# Substitutions in a minibinder against plasmid maintenance system killer protein

The target is the plasmid maintenance system killer protein from Actinomycetota.

Target sequence: MKVRFKGNKLEKLCTDENEMQKKRPDLKKKLRLRIKALETSETLASLPQDDPGGRWHALHGERAGTWAAELSGNWRLIIEPKPNQPHAHEITVIDITDYH

Starting binder: MTEEQLIQWFLNEVEEFEQDLKEIFRKYIEEGESEEKMRRELEEAFDDLEEIFRFFMRLLEKLRAQ

In silico complex, binder last:
């Protein structure tokens, strides 16, 4: 899919190996794998099958319209598909957050 | 993506896995990290490699079905 990022800081963290290692060595491997899955999957709906370890799923409530994937520990990668439909070919990485 | 590019991507992940093992053993030998912590880090590294391998195999299957 087409992968965009919400802001330059998040883009650098998700795409620059040196920045990943410097800022989030705890997440580096999983983050790299999740981004690879986004790049290689054709649609939003194919993510759960293409990257089952990511446990990709839609969020609800106040986070409706976004999807989450597992990183290390309680950390999650948050994406916003464009449009929010199963056939979406474009997504934006919007956050990396600690999940309760 | 070609099969050759996918294989090269996987080989690069294996190289990183090797570097991770070297660092885990270096900490144990040179910094006196406990055997228990070394074991946990090794198990985690192997778990991560297994996930990467499963992703690689799924993507390879997709490329062959085309």
């Amino acid at each position: 899919m087409k992968v965009r990022f919400k802001g330059n800081k998040l883009e650098k963290l998700c795409t620059d190996e040196n920045e990943m290692q410097k800022k989030r060595p705890d997440l580096k491997k999983k983050l790299r794998l999740r981004i690879k899955a986004l790049e290689t999957s054709e649609t939003l709906a194919s993510l759960p099958q293409d990257d089952p370890g990511g446990r990709w799923h839609a969020l609800h409530g106040e986070r409706a319209g976004t999807w989450a994937a597992e990183l290390s520990g309680n950390w999650r990668l948050i994406i916003e598909p464009k449009p929010n439909q199963p056939h979406a070919h474009e997504i934006t990485v919007i956050d990396i957050t600690d999940y309760h | 993506m070609t099969e050759e590019q996918l294989i090269q991507w996987f080989l690069n992940e294996v190289e990183e896995f090797e570097q991770d093992l070297k660092e885990i053993f270096r900490k144990y030998i040179e910094e006196g990290e406990s055997e228990e912590k070394m074991r946990r880090e090794l198990e985690e590294a192997f778990d991560d490699l297994e996930e990467i391998f499963r992703f690689f195999m799924r993507l390879l299957e997709k490329l062959r079905a085309q």

All structures and binding outcomes here are computed predictions, not laboratory measurements.

## Contacts along both binder helices

What does F55Y do in helix 2, where the binder's Phe55 rests against target Leu33, Lys36, Ala37, Asp50 and Asp51?

The prediction is essentially unchanged, so the starting design remains the baseline, the design to beat. Tyrosine keeps the same neighbours, suggesting that the ring matters and the hydroxyl adds little.

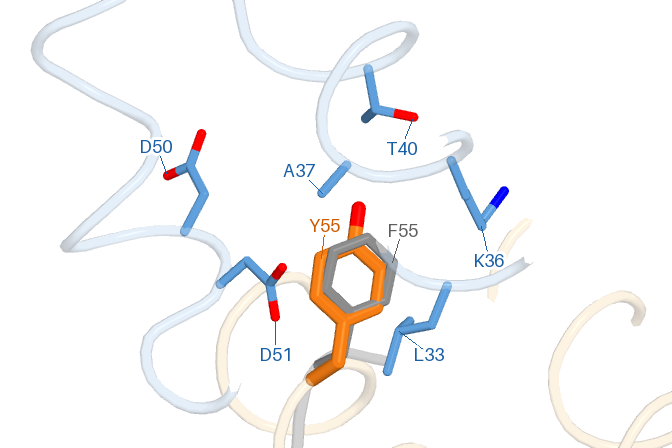
F55Y beside target Leu33, Lys36 and Ala37, with the old side chain gray, the new one orange and target residues blue. Dashes in these pictures mark polar contacts in a single prediction; the description keeps to bonds found in a majority of the models.

Binder Asp20 forms a salt bridge with target Lys29, and Leu59 touches target Thr40. How do D20I and L59R fare together?

The variant comes out behind in the prediction. Arg59 hydrogen-bonds to Thr40's backbone, but Ile20 only grazes Lys29. The lost charge pair may be responsible, though neither substitution is tested alone.

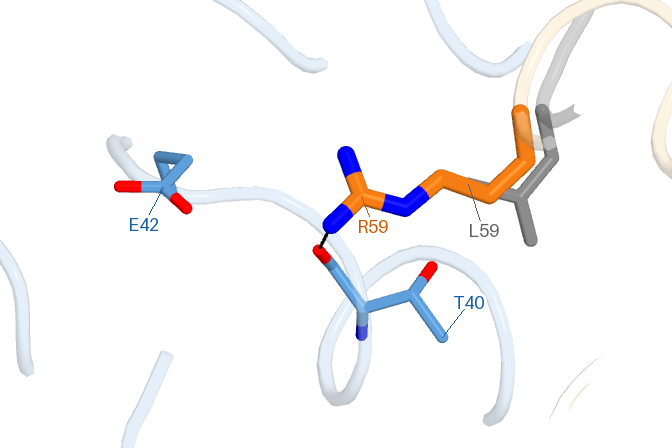
L59R near target Thr40 and Glu42.

Does E50D matter, given that binder Glu50 has no lasting target contact?

It makes no real predicted difference. The shorter aspartate also stays clear of the target.

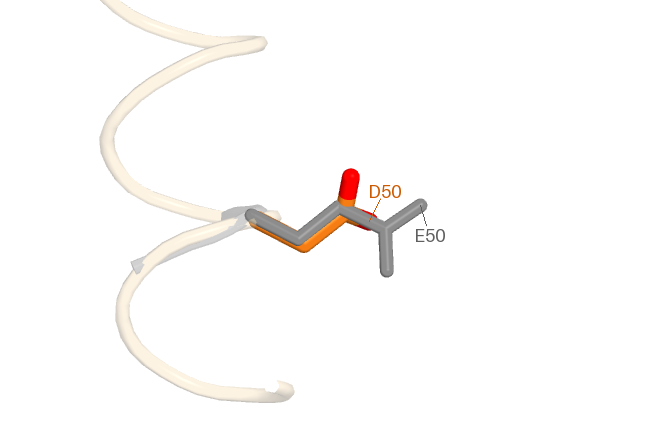
E50D, with no target residue close enough to draw.

What if E13Y and D20Y replace the helix 1 acids that pair with target Arg32 and Lys29, respectively?

The prediction stays level. Tyr13 lies against both residues and hydrogen-bonds to the target backbone at Lys29 and Leu33, while Tyr20 hardly reaches Lys29. These contacts may offset the lost salt bridges.

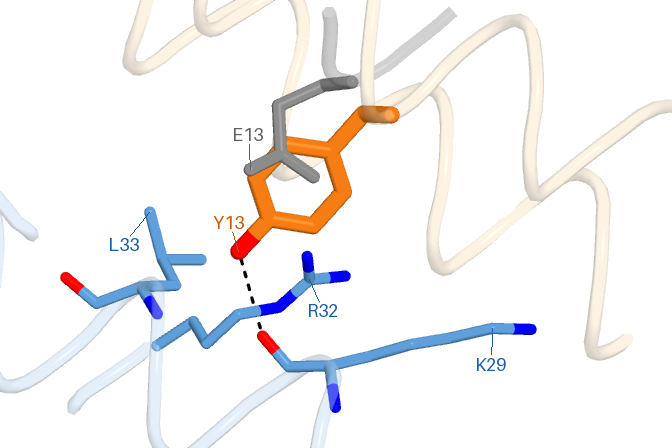
E13Y with target Lys29, Arg32 and Leu33.

How does L59M, replacing the leucine against target Thr40, compare?

It brings a predicted gain and becomes the baseline. Met59 touches target Asp50 as well as Thr40, perhaps because its unbranched chain reaches farther. Binder Glu16 and Asp47 also gain salt bridges to target Lys29 and Lys30 while some packing elsewhere is lost, so the benefit may be indirect.

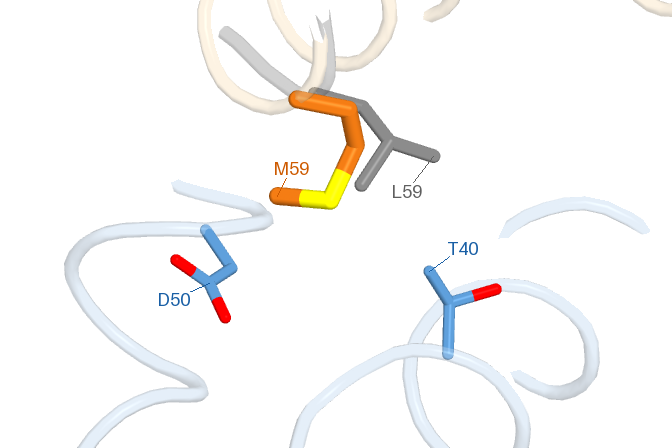
L59M with target Thr40 and Asp50.

## The basic patch and the interface edges

Binder Glu51 pairs with target Lys30 and Arg34, touches Gly53 and sits near the target's similarly charged Asp51. What follows from E51S?

The result is a large predicted loss. Ser51 merely brushes target Leu33 and Gly53. Both of this position's salt bridges disappear, as do the two just gained. Serine probably lacks the charge and reach this basic patch calls for.

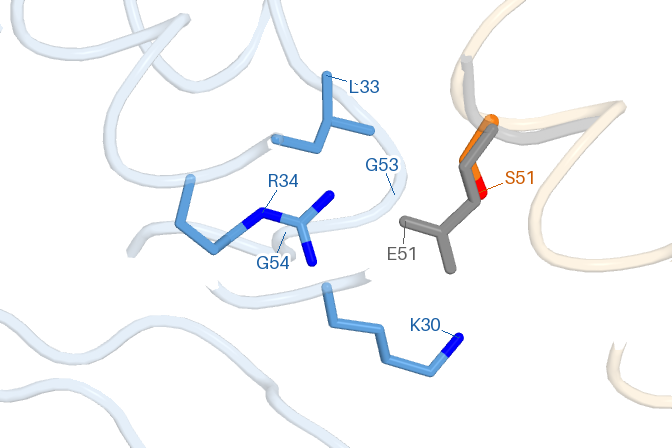
E51S with target Lys30, Leu33, Arg34 and Gly53.

What about Q5E with E44H, where binder Gln5 has no stable target contact and Glu44 only skims target Ser72?

This variant comes out ahead in the prediction, and both substitutions are carried forward. Neither new residue holds a steady contact in this model, so the contacts do not explain the gain.

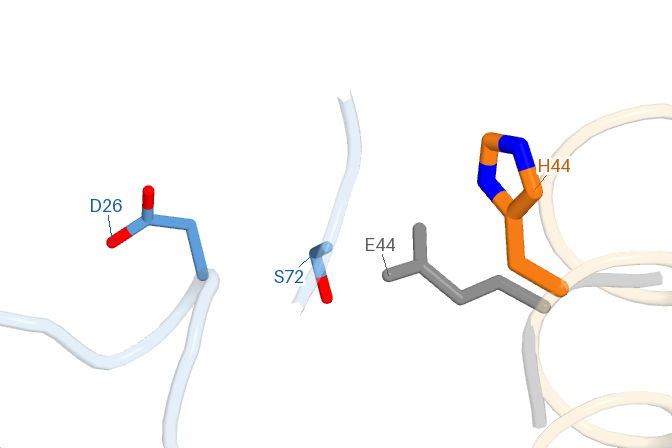
E44H near target Asp26 and Ser72.

Near the end of helix 2, Met59 touches target Thr40 and Asp50, and Lys62 forms a salt bridge with that aspartate. What do M59Y and K62Q do?

They fall far behind the baseline in the prediction. Tyr59 touches only Thr40, Gln62 offers Asp50 a neutral hydrogen bond, and binder Arg58 loses its own salt bridge to Asp50. Leaving that acid without positive partners is a plausible cause, though tyrosine's bulk could contribute.

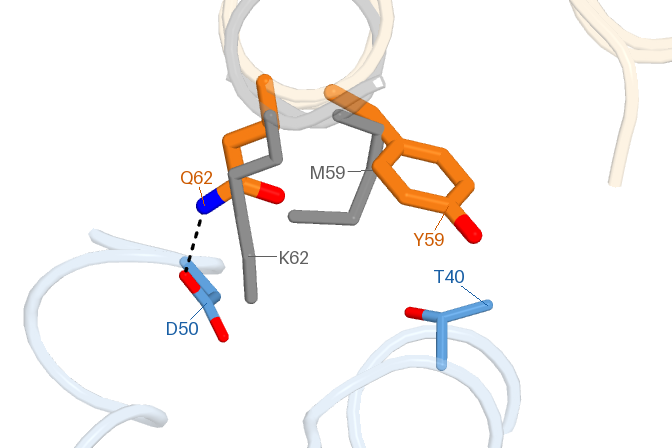
M59Y and K62Q with target Thr40 and Asp50.

## The centre of the interface

Binder Glu16 pairs with target Lys28 and Arg32 and touches Lys29, while Phe55 covers target Leu33, Lys36, Ala37 and Thr40. What happens with E16Y and F55R?

The predicted loss is large. The model cannot place the binder reliably, so no new contacts can be read. Arginine probably suits a largely nonpolar site beside Lys36 poorly, but removing Glu16's charge may also hurt.

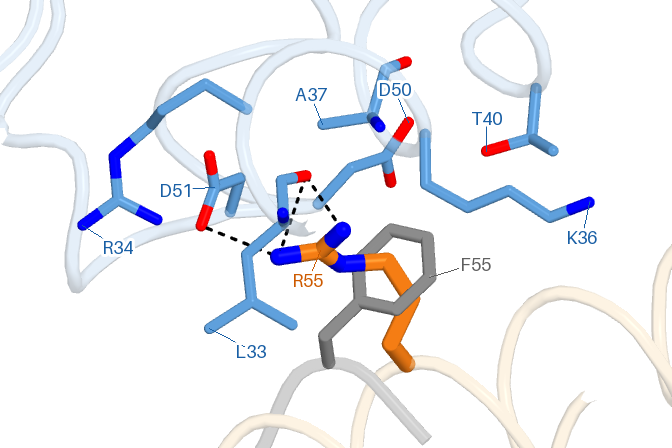
F55R among target Leu33, Lys36, Ala37 and Thr40.

What does E51D do by shortening the binder acid that pairs with target Lys30 and Arg34?

It comes out ahead in the prediction and joins the baseline. Binder Asp51 keeps both salt bridges and adds contact with target Leu33, although the target's Asp51 remains close. Elsewhere, Met59 leaves target Thr40. Set beside the serine result, this suggests that the charge is important and a shorter acid fits more snugly.

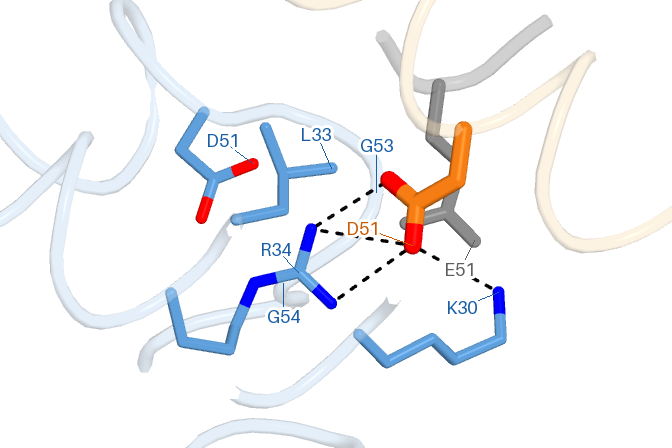
E51D with target Lys30, Leu33, Arg34 and Asp51.

Binder Ile52 grazes target Leu33, and Phe55 now spans target Leu33, Lys36, Ala37, Thr40 and Asp51. How do I52L and F55V fare?

Together they cause a large predicted loss. Leu52 remains marginal, while Val55 retains only target Leu33 and Asp51. Valine is probably too small to cover the ring's footprint, though its effect is not isolated.

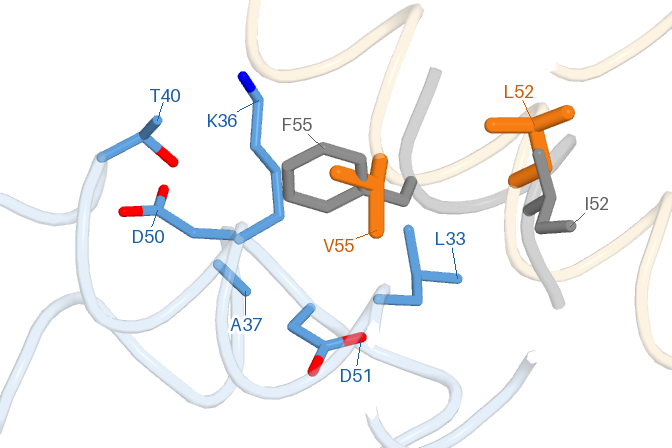
F55V and I52L with target Leu33, Lys36, Ala37 and Thr40.

Binder Asp48 lies against target Lys29 and pairs with Lys30, while binder Asp51 bridges to Lys30 and Arg34. What if D48A and D51L make both nonpolar?

The variant lands far behind in the prediction, with no dependable bound arrangement. The likely reason is that the target's basic patch loses acidic partners, consistent with E51S.

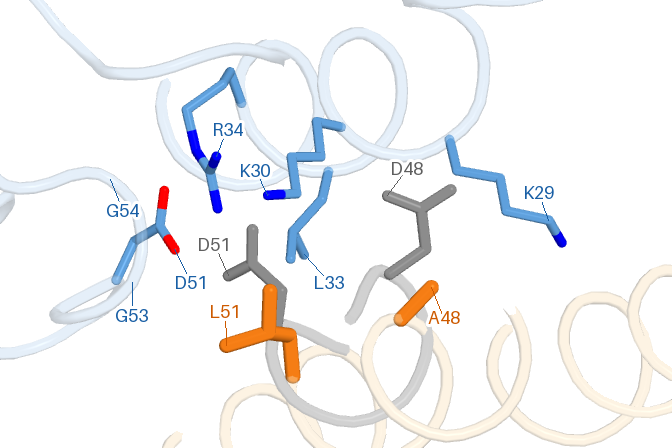
D48A and D51L with target Lys29, Lys30 and Arg34.

What does F55W change by enlarging the ring that sits on target Leu33, Lys36, Ala37, Thr40 and Asp51?

It roughly ties in the prediction, so Phe55 stays. Tryptophan touches the same residues, which suggests that the site accepts various aromatic rings without rewarding extra size.

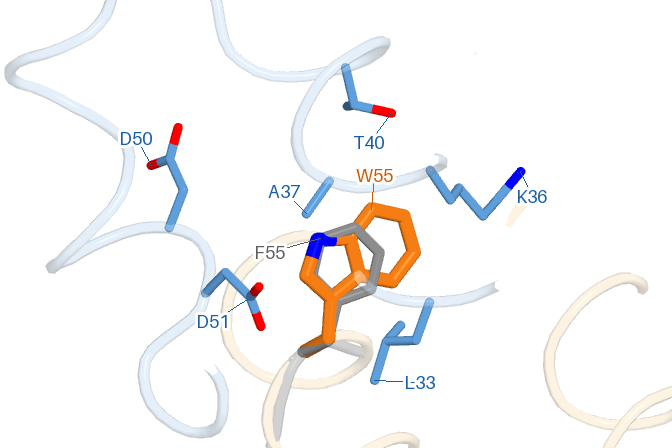
F55W among target Leu33, Lys36, Ala37 and Thr40.

## The flanks at target Arg32 and Asp50

Binder Glu13 forms a salt bridge with target Arg32. What is the effect of E13Q?

There is no appreciable predicted change, and the baseline stands. Gln13 hydrogen-bonds to Arg32, which appears to be enough, even though Glu16 loses its contacts with target Lys28 and Lys29.

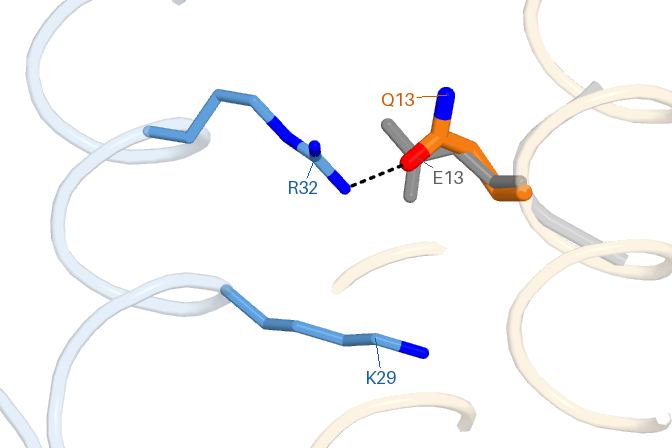
E13Q with target Lys29 and Arg32.

And M59E, where the binder's methionine now touches only target Asp50?

The variant is about even in the prediction and is not kept. Glu59 brings a like charge near Asp50, but binder Arg58 regains its salt bridge there, possibly compensating. Methionine thus seems dispensable in this background.

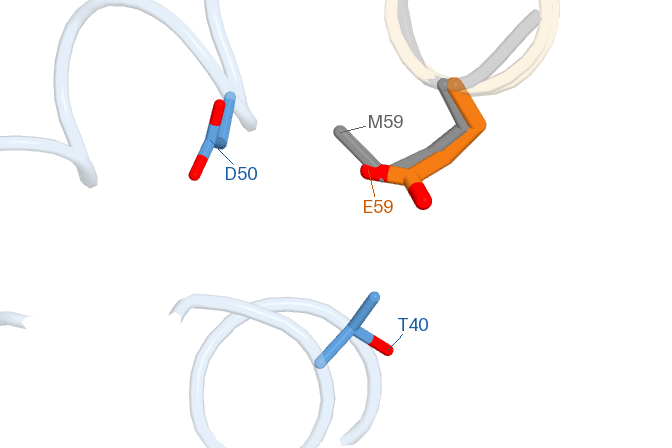
M59E with target Thr40 and Asp50.

Binder Glu13 pairs with target Arg32, while Arg58 lies against target Gln49 and Pro52 and hydrogen-bonds to Gln49's backbone. How do E13L and R58Y compare?

They produce a predicted loss. Leu13 scarcely meets Arg32, Tyr58 keeps only Pro52, and Glu16 again lets go of target Lys28 and Lys29. Losing polar contacts on both flanks may explain it, but the two effects cannot be separated.

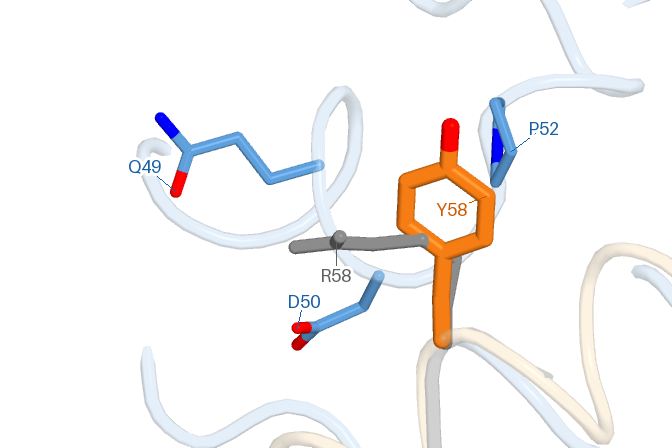
R58Y with target Gln49, Asp50 and Pro52.

## The whole interface

The best design carries Q5E, E44H, E51D and L59M, and comes out far ahead of the start in the prediction. Its interface is modelled with confidence. In this final model, His44 hydrogen-bonds to target Ser72 and the backbone of Asp26, contacts it did not hold when introduced.

Final binder: MTEEELIQWFLNEVEEFEQDLKEIFRKYIEEGESEEKMRRELEHAFDDLEDIFRFFMRMLEKLRAQ

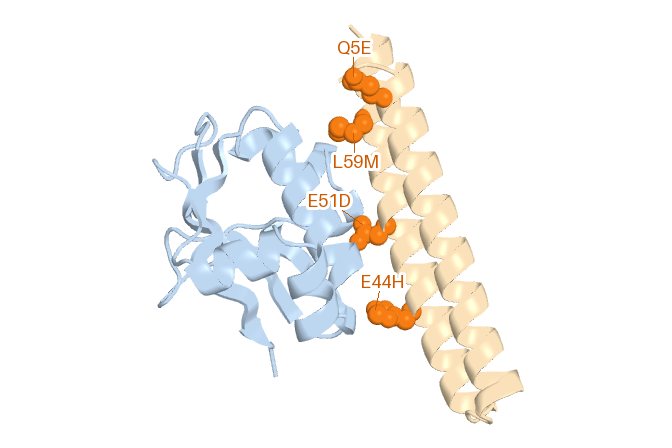
The final complex, with the target pale blue, the binder pale orange and side chains that differ from the start as orange spheres.

What does this target want from a binder?

The predictions favor an aromatic ring at binder position 55, over target Leu33, Lys36 and Ala37, and an acid at 51, preferably aspartate, facing target Lys30 and Arg34. Binder acids at 16, 20, 47 and 48 complement the basic stretch from target Lys28 to Arg32. On the flanks, the predictions favor a polar partner for Arg32 at position 13, along with Arg58 and Lys62 near target Gln49 and Asp50. At 59, methionine is preferred to leucine, and glutamate is tolerated.

The clearest thing to avoid is removing the charge at 51. Paired substitutions also argue against a small or positively charged residue at 55, and against leaving target Asp50 without a positive partner.